# Designing a minibinder for a Spaetzle domain-containing protein

The target is a Spaetzle domain-containing protein from Lymnaea stagnalis.

Target sequence: MECCPSETHYIHPRAGISRGGWLLEIYRDERTMQKFYQTACKDDVRDQPCHYIKHEYQPASRCVQRFSYVYAFVRFFNVSENFRLDYIRVKSSCSCELDLTLQDEIELH

Starting binder sequence: PSAEDVQKAIKEAGFSEETTEKALSLLDKIKDKGDKPLSAFLKFLLAIKKVKKKNSSANIEALRKKASSFAALGDMEVEVYDMIVDILKAEFAN

Here is the predicted structure of the unmutated complex.
């Protein structure tokens, strides 16, 4: 039973977003296809209240999509430049967040 | 903007037939995702037109920024990233 259900899939993207926030083209040819594990919040779970927590806390909770960075062979689009290694963002987990202000208020009484 | 506003902009933009088809397909993928994705997509399309009119370093940098801002919206699927690249390659393959 998960507070924030998620799904893990291999993906084969042709583009990704770098640490600097740039959309980069990911290298691909007939023999080379870069694969990544991606763990995404289920569609009906992302940004919704968390499951399996006390009812009084649920309004202050939400399921948040988390990201990590992995190396990929990439370049800027629409220019003649060599591919290089850079980090791209992948979805890595789905976790429950609580508003600490509401947590403190609940504990005071 | 509405999806109809963006559709009209795509058809009137003067893009190649290939680019127009790819842009309409991408619009179909995002039309139900709210105003923010539609606005960002329109800005991306306008940035393409600007580079087509004047191929300058400043316009290319602006295009990169608009494409990146559109792609970075939280609900974008990997398929949308691929579609953005396909549009850019169709319009700028040479």
């Amino acid at each position: 039973m998960e507070c924030c259900p998620s799904e893990t899939h291999y993906i084969h993207p042709r583009a990704g977003i770098s640490r600097g926030g740039w959309l980069l083209e990911i290298y691909r040819d007939e023999r080379t296809m870069q694969k990544f594990y991606q763990t995404a919040c289920k569609d009906d779970v992302r940004d919704q209240p968390c499951h399996y927590i006390k009812h009084e806390y649920q309004p202050a909770s939400r399921c948040v999509q988390r990201f990590s960075y992995v190396y990929a062979f990439v370049r800027f689009f629409n220019v003649s430049e060599n591919f290089r290694l850079d980090y791209i963002r992948v979805k890595s987990s789905c976790s429950c967040e609580l508003d600490l202000t509401l947590q403190d208020e609940i504990e005071l009484h | 903007p509405s999806a109809e506003d963006v559709q009209k902009a795509i058809k009137e933009a003067g893009f190649s037939e290939e680019t127009t088809e790819k842009a309409l397909s991408l619009l179909d993928k995002i039309k139900d995702k709210g105003d923010k994705p539609l606005s960002a997509f329109l800005k991306f399309l306008l940035a393409i037109k600007k580079v087509k009119k004047k191929n300058s370093s400043a316009n290319i940098e602006a295009l990169r920024k608009k494409a990146s801002s559109f792609a970075a919206l939280g609900d974008m699927e990997v398929e949308v990233y691929d579609m953005i690249v396909d549009i850019l390659k169709a319009e700028f393959a040479n």

Every structure and outcome here is a computed prediction, and none comes from an experiment.

## Around target Arg14

Problem 1. Binder Asp82, in helix 5, lies against target Arg14, forming a salt bridge with its side chain and a hydrogen bond to its backbone. What does Asp82Ala do?

Solution. This design is predicted to bind more tightly and becomes the working design. Ala82 keeps only the packing against Arg14. Elsewhere, binder Arg64, Tyr81 and Val85 gain contacts with target Glu81, Gly16 and Leu23, respectively, while contacts with target Arg46 and Asn78 disappear. Alanine, small and helix-friendly, may let the binder settle more snugly.

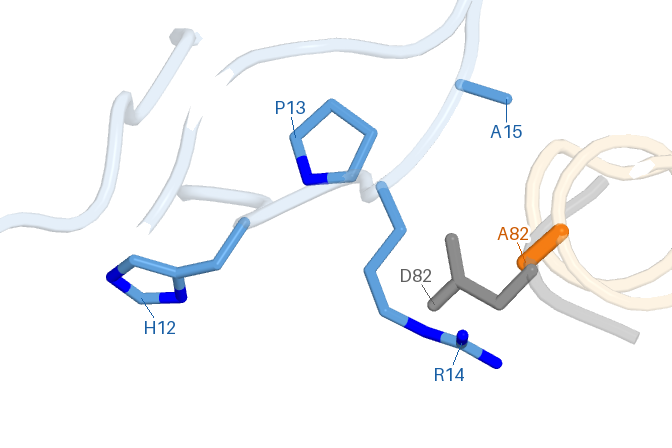
Asp82Ala beside target Pro13, Arg14 and Ala15, with the old side chain gray, the new one orange and target residues blue. In every panel, a dashed line is a polar contact in that particular model; the text counts only contacts that most of the models share.

## The aromatic patch of target Trp22, Phe76 and Phe77

Problem 2. In binder helix 4, Glu61 grazes target Trp22, while Arg64 rests on target Trp22, Phe76 and Phe77 and pairs with target Glu81. How do Glu61Val and Arg64Glu fare together?

Solution. The design is predicted to bind far more weakly, and no reliable bound arrangement emerges. Placing a negative charge near target Glu81 is a plausible cause, although the two replacements cannot be separated.

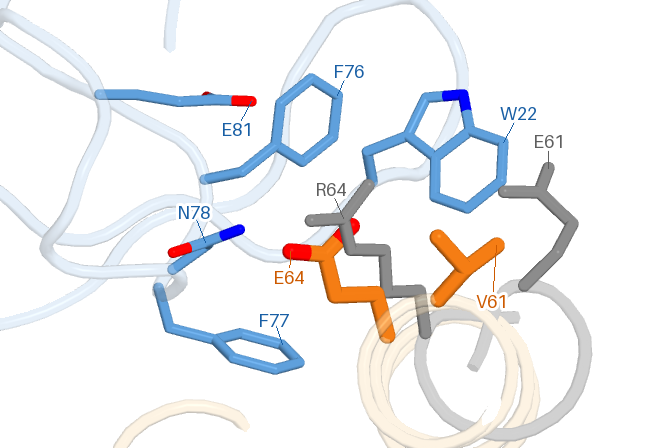
Arg64Glu and Glu61Val with target Trp22, Phe76, Phe77 and Glu81.

Problem 3. Binder Arg64 offers a long chain to the three aromatic rings and a charge to target Glu81. What happens with the neutral replacement Arg64Gln?

Solution. The binder is predicted to bind more weakly, so arginine stays. Gln64 reaches only target Trp22, and binder Val85 leaves target Leu23. In this setting, the shorter side chain seems to give up both packing and a salt bridge without compensation.

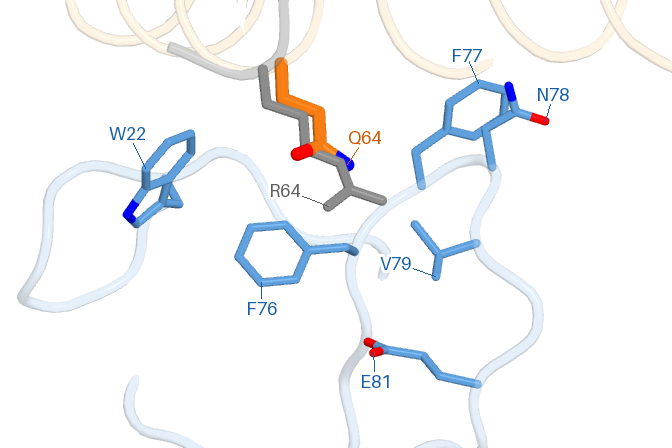
Arg64Gln with target Trp22, Phe76, Phe77 and Glu81.

Problem 4. Binder Ser68, a turn from Arg64 and its aromatic partners, touches target Trp22 and hydrogen-bonds to the backbone of target Leu23. What follows from Arg64Ala with Ser68Trp?

Solution. With this pair, the design is expected to bind much more weakly, and its placement is uncertain. Alanine lacks arginine's reach, and tryptophan may be too large for a site so near the target backbone. Either could be responsible.

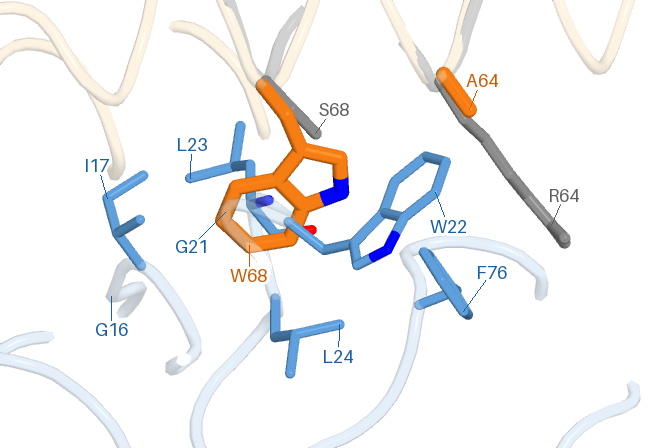
Arg64Ala and Ser68Trp overlaid on the working design's pose, near target Trp22 and Leu23.

Problem 5. Binder Leu88, in helix 5, shares target Phe77 with binder Arg64. What is the effect of Arg64Ala plus Leu88His?

Solution. The result is predicted to bind far more weakly, with no dependable complex to inspect. Shortening one partner of Phe77 and making another more polar probably leaves the ring poorly covered, though each replacement's share is unknown.

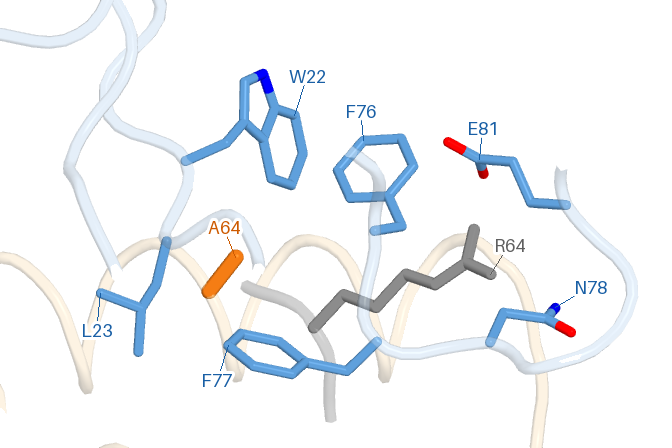
Arg64Ala with target Trp22, Phe76, Phe77 and Glu81.

## Helices 4 and 5 and their connecting loop

Problem 6. Binder Gly74 sits in the loop between these helices and has no lasting contact with the target. Does Gly74Asn matter?

Solution. Predicted binding is about the same, and the working design keeps glycine. Asn74 also finds no partner, which may explain the tolerance. Nearby, binder Met76 meets target Phe67, while binder Glu77 loses its salt bridge to target Lys91.

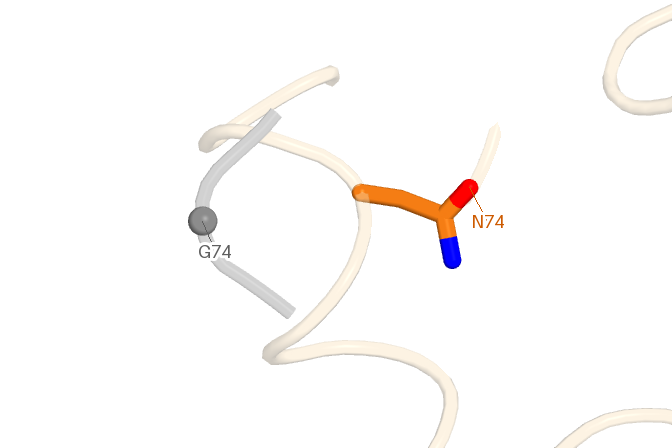
Gly74Asn, with the earlier binder overlaid on the new pose and no target residue near enough to draw.

Problem 7. Binder Ala71 in helix 4 sits against target Leu23, and binder Val78 in helix 5 against target Ile11. What do Ala71Phe and Val78Asn do together?

Solution. The design is predicted to bind much more weakly. Phe71 still meets Leu23, but Asn78 only brushes target Ile11, Pro13 and Gln38, and binder Tyr81 loses target Gly16. The ring may wedge the surfaces apart, or the polar amide may suit its greasy site poorly.

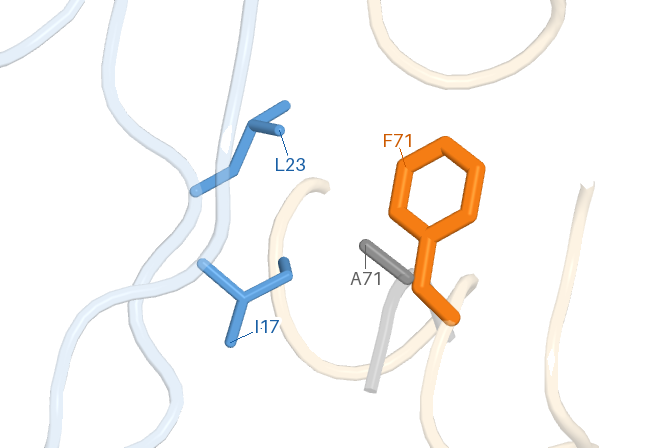
Ala71Phe beside target Ile17 and Leu23.

Problem 8. Binder Leu63, in helix 4, leans on target Phe77. How does Leu63Tyr compare?

Solution. The tyrosine design is predicted to bind more weakly, even though Tyr63 keeps Phe77 and adds a hydrogen bond to target Asn78. Binder Arg64 loses target Glu81, and binder Val85 loses target Leu23. Accommodating the larger ring may cost more than the new bond returns.

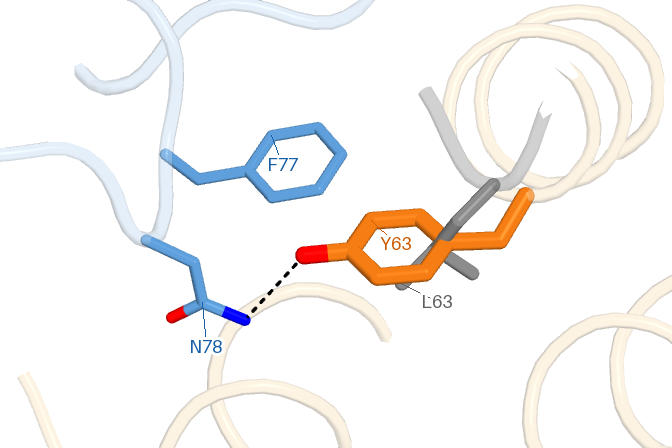
Leu63Tyr beside target Phe77 and Asn78.

Problem 9. Binder Arg64 spans the aromatic patch. Binder Lys89, in helix 5, forms a salt bridge with target Glu25 but lies near the like-charged target Arg75. What comes of Arg64Tyr with Lys89His?

Solution. This combination is expected to bind more weakly. Both new rings touch target Phe77. Tyr64 hydrogen-bonds to the backbone of target Phe77 and Asn78, and His89 to target Glu25. These bonds apparently fail to replace two salt bridges and the wider packing of arginine.

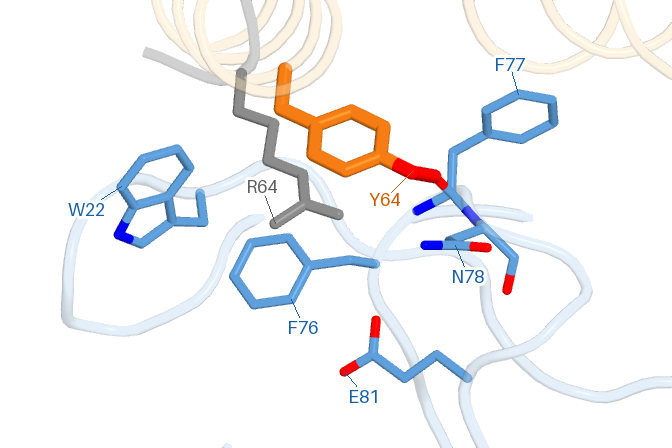
Arg64Tyr with target Trp22, Phe77, Asn78 and Glu81.

Problem 10. Binder Leu63 contacts target Phe77, whereas Leu73 in the binder loop has no regular target partner. What if Leu63Tyr is joined by Leu73Phe?

Solution. The pair is predicted to bind far more weakly than the working design. Tyr63 only skims target Phe77 and Asn78, Phe73 gains no partner, and binder Tyr81 loses target Leu23. The drop exceeds that for Leu63Tyr alone, suggesting that Phe73 adds harm, perhaps by shifting the helices.

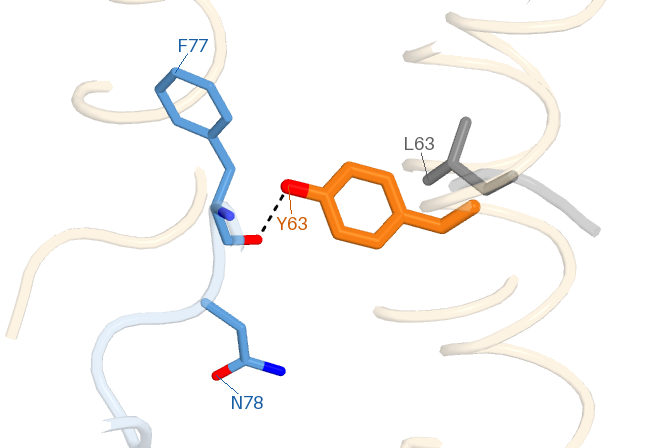
Leu63Tyr in the paired design, with target Phe77 and Asn78.

Problem 11. Binder Ala72, in helix 4, hydrogen-bonds through its backbone to target Arg89. What does Ala72Tyr change?

Solution. The design is predicted to bind about as tightly as before and is not kept. Tyr72 lies against Arg89 in place of the hydrogen bond, and binder Asp75 pairs with target Arg46. There seems to be room for bulk here, with the exchanged contacts roughly balancing.

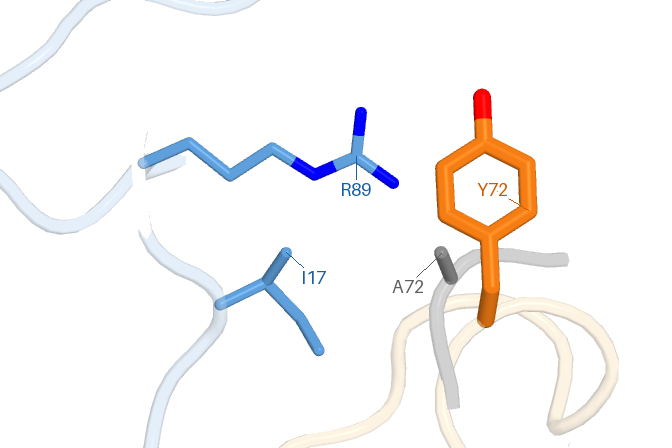
Ala72Tyr with target Ile17 and Arg89.

Problem 12. Binder Ala71 presents just a methyl group to target Leu23. How does the longer side chain of Ala71Met fare?

Solution. This binder is predicted to bind much more weakly and cannot be placed with confidence. Together with the earlier design containing Phe71, this suggests that the space over Leu23 admits only a small residue, even when the larger one is hydrophobic and flexible.

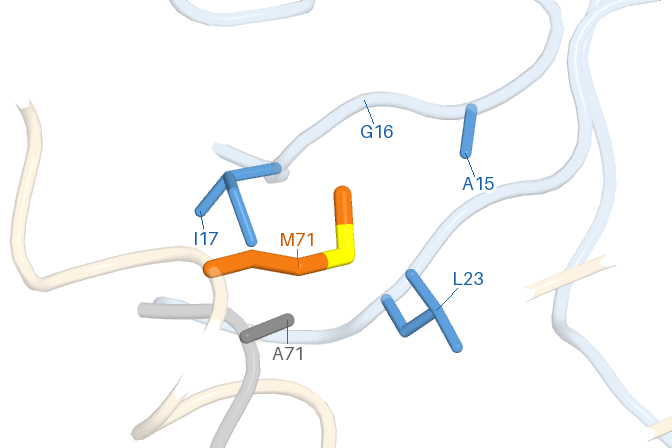
Ala71Met with target Ala15, Gly16, Ile17 and Leu23.

## Helix 5 along target Ile11 to Arg14

Problem 13. Binder Asp86 forms a salt bridge with target Arg14. What is the result of Asp86Tyr?

Solution. The design is expected to bind far more weakly. Tyr86 makes no persistent target contact, although binder Asp75 now touches target Arg46. With Asp82 already gone, Asp86 is probably the main counter-charge for Arg14, a role tyrosine cannot fill.

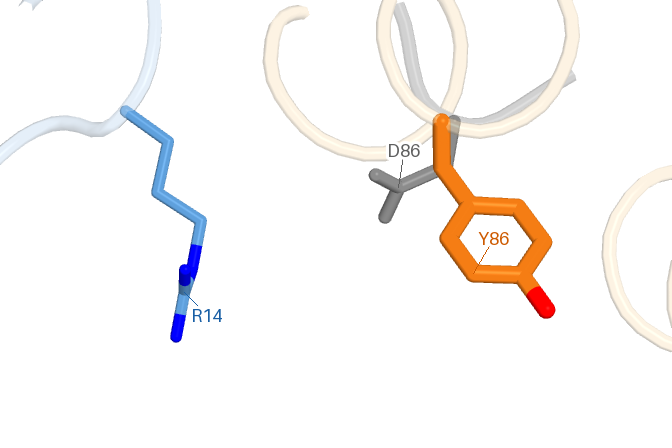
Asp86Tyr beside target Arg14.

Problem 14. Binder Val78 touches target Ile11, and binder Ala82 touches target Arg14. What happens when both grow, through Val78Ile and Ala82Trp?

Solution. The enlarged design is predicted to bind much more weakly. Ile78 reaches target Ile11 and Pro13, and Trp82 lies on Arg14, but salt bridges to target Arg14, Glu81 and Lys91 vanish. The added bulk may displace helix 5, though neither replacement is tested alone.

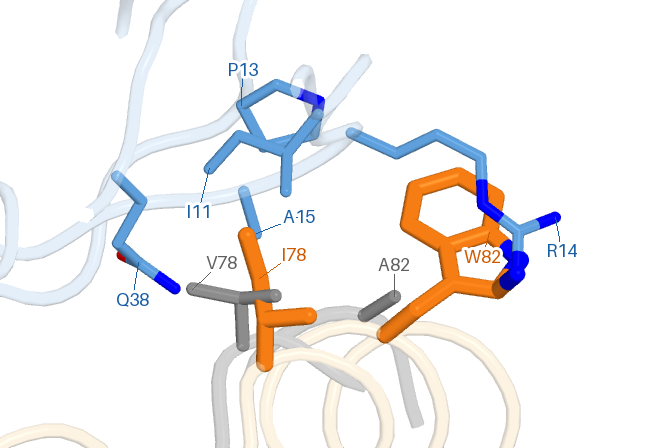
Val78Ile and Ala82Trp with target Ile11, Pro13 and Arg14.

## The binder loop and the end of helix 4

Problem 15. Binder Glu77, in the loop, pairs with target Lys91 while sitting near the negatively charged target Asp43. What does Glu77Pro do?

Solution. With proline, the binder is predicted to bind more weakly. Pro77 has no stable target partner, and binder Arg64 and Val85 lose target Glu81 and Leu23, respectively. Proline's constrained backbone may alter how the helices sit, beyond simply removing a salt bridge.

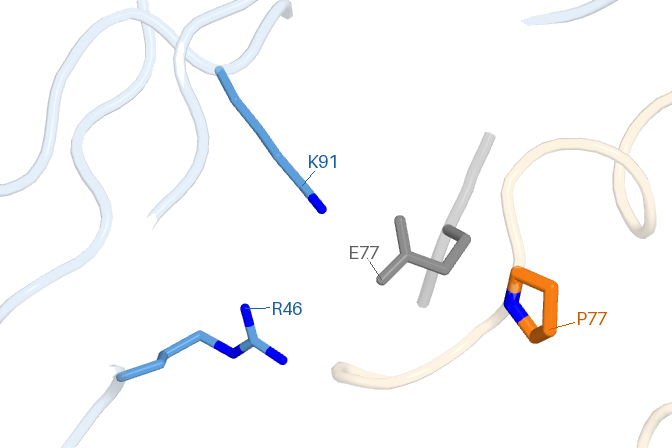
Glu77Pro with target Arg46 and Lys91.

Problem 16. Binder Ala72 has its backbone bond to target Arg89, and binder Glu77 lies near target Lys91 and Asp43. How do Ala72Leu and Glu77Asp fare together?

Solution. The design is predicted to bind more tightly, and both replacements enter the working design. Leu72 settles on target Ile17 and Gly21, while Asp77 leaves both the salt bridge and the like-charge contact behind. New hydrophobic packing, reduced repulsion or both may explain the gain.

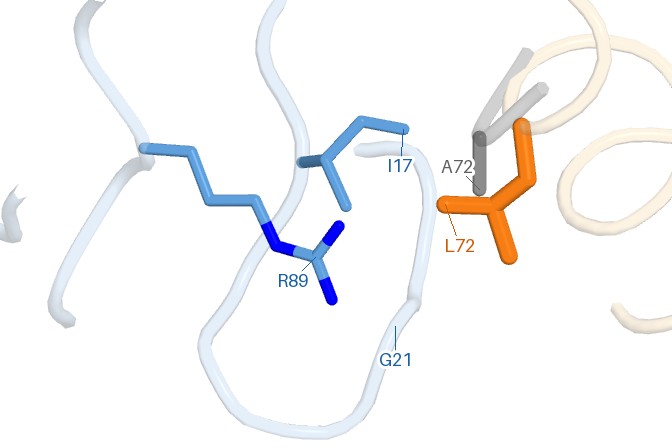
Ala72Leu with target Ile17, Gly21 and Arg89.

## The hydrophobic surface around target Trp22 and Leu23

Problem 17. Binder Arg64 still covers the aromatic patch and pairs with target Glu81, and binder Leu88 touches target Phe77. What follows from Arg64Gln with Leu88Val?

Solution. This pair is predicted to bind more tightly and is carried forward. Gln64 contacts target Trp22 and Phe76. Val88 keeps target Phe77, which gains binder Ala67 and Val85 as partners and loses binder Leu63. Two shorter side chains may let that ring nestle between the helices. Arg64Gln alone was unfavorable in an earlier working design, so its effect appears to depend on its surroundings.

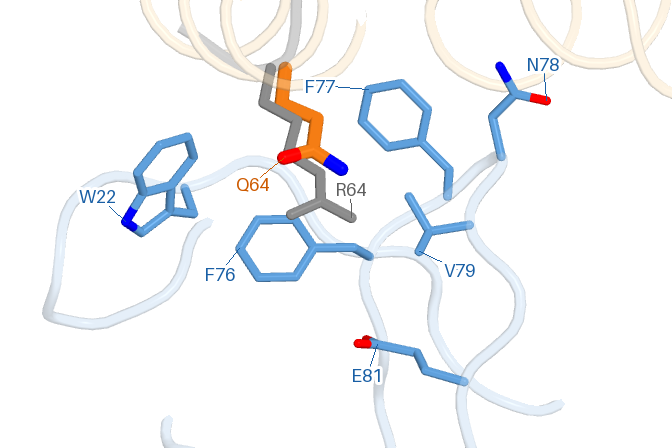
Arg64Gln in the paired design, with target Trp22, Phe76 and Phe77.

Problem 18. Neither Pro1 at the binder's tip nor Glu61 in helix 4 now touches the target consistently. What do Pro1Ala and Glu61Leu do?

Solution. Predicted binding is essentially unchanged, and neither is retained. Ala1 has no target partner, while Leu61 reaches target Trp22. That ring already has several binder neighbors, so another may add little.

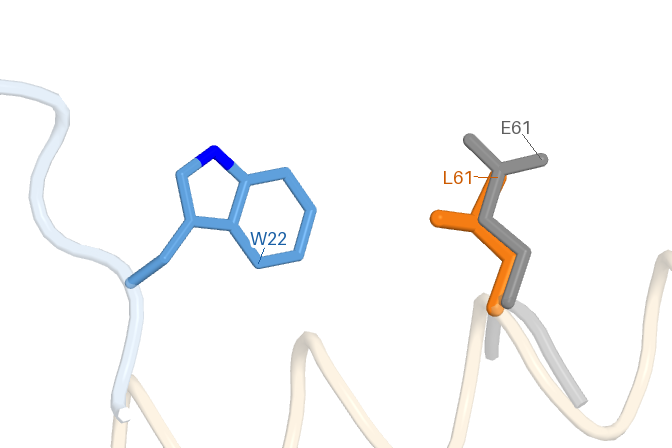
Glu61Leu beside target Trp22.

Problem 19. Binder Tyr81, in helix 5, covers target Ala15, Gly16, Ile17 and Leu23. What is the effect of Tyr81Leu?

Solution. The design is predicted to bind about equally well, and tyrosine stays. Leu81 covers the same residues, while the binder loop gains contacts with target Ile17, Phe67 and Lys91. Hydrophobic filling seems to matter more here than the ring or hydroxyl.

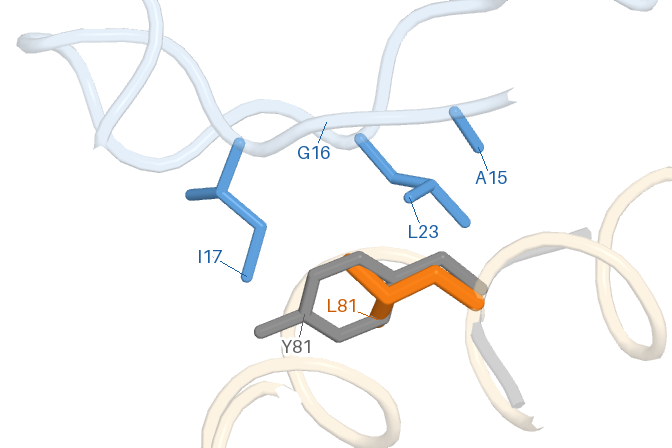
Tyr81Leu with target Ala15, Gly16, Ile17 and Leu23.

## The whole interface

The best design is design 17, which carries Arg64Gln, Ala72Leu, Glu77Asp, Asp82Ala and Leu88Val. It is predicted to bind far more tightly than the starting binder, with a confidently modelled interface.

Final binder sequence: PSAEDVQKAIKEAGFSEETTEKALSLLDKIKDKGDKPLSAFLKFLLAIKKVKKKNSSANIEALQKKASSFALLGDMDVEVYAMIVDIVKAEFAN

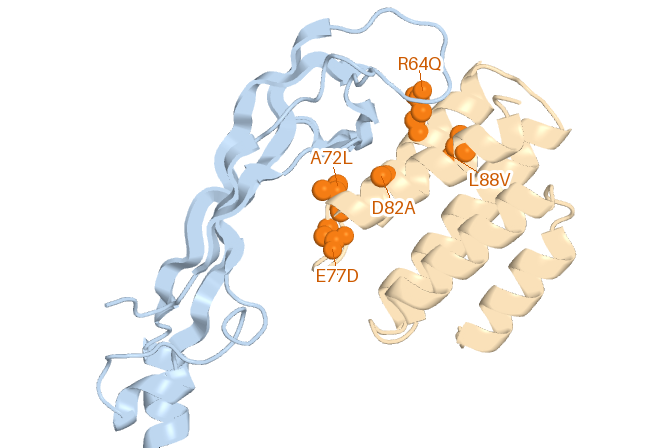
The final complex, with the target pale blue, the binder pale orange and side chains that differ from the start as orange spheres.

The predictions favor two helices fitted closely over the target's hydrophobic surface. Target Ile17 and Leu23 suit a small residue at binder position 71, flanked by larger hydrophobic ones: leucine at 72, adopted together with Asp77, and tyrosine or leucine at 81. Binder Ser68 adds a hydrogen bond to the target backbone. On the aromatic patch, the favored combination is binder Gln64 with Val88, with binder Ala67 and Val85 helping to enclose target Phe77.

Beside target Arg14, the predictions favor alanine at binder position 82 and a negative charge at 86, while binder Lys89 remains paired with target Glu25. They disfavor bulk at binder position 71, tyrosine at 63 or 86, proline at 77, and enlarging 78 and 82 together. A new contact appears to be worth having only when the rest of the interface can stay closely seated.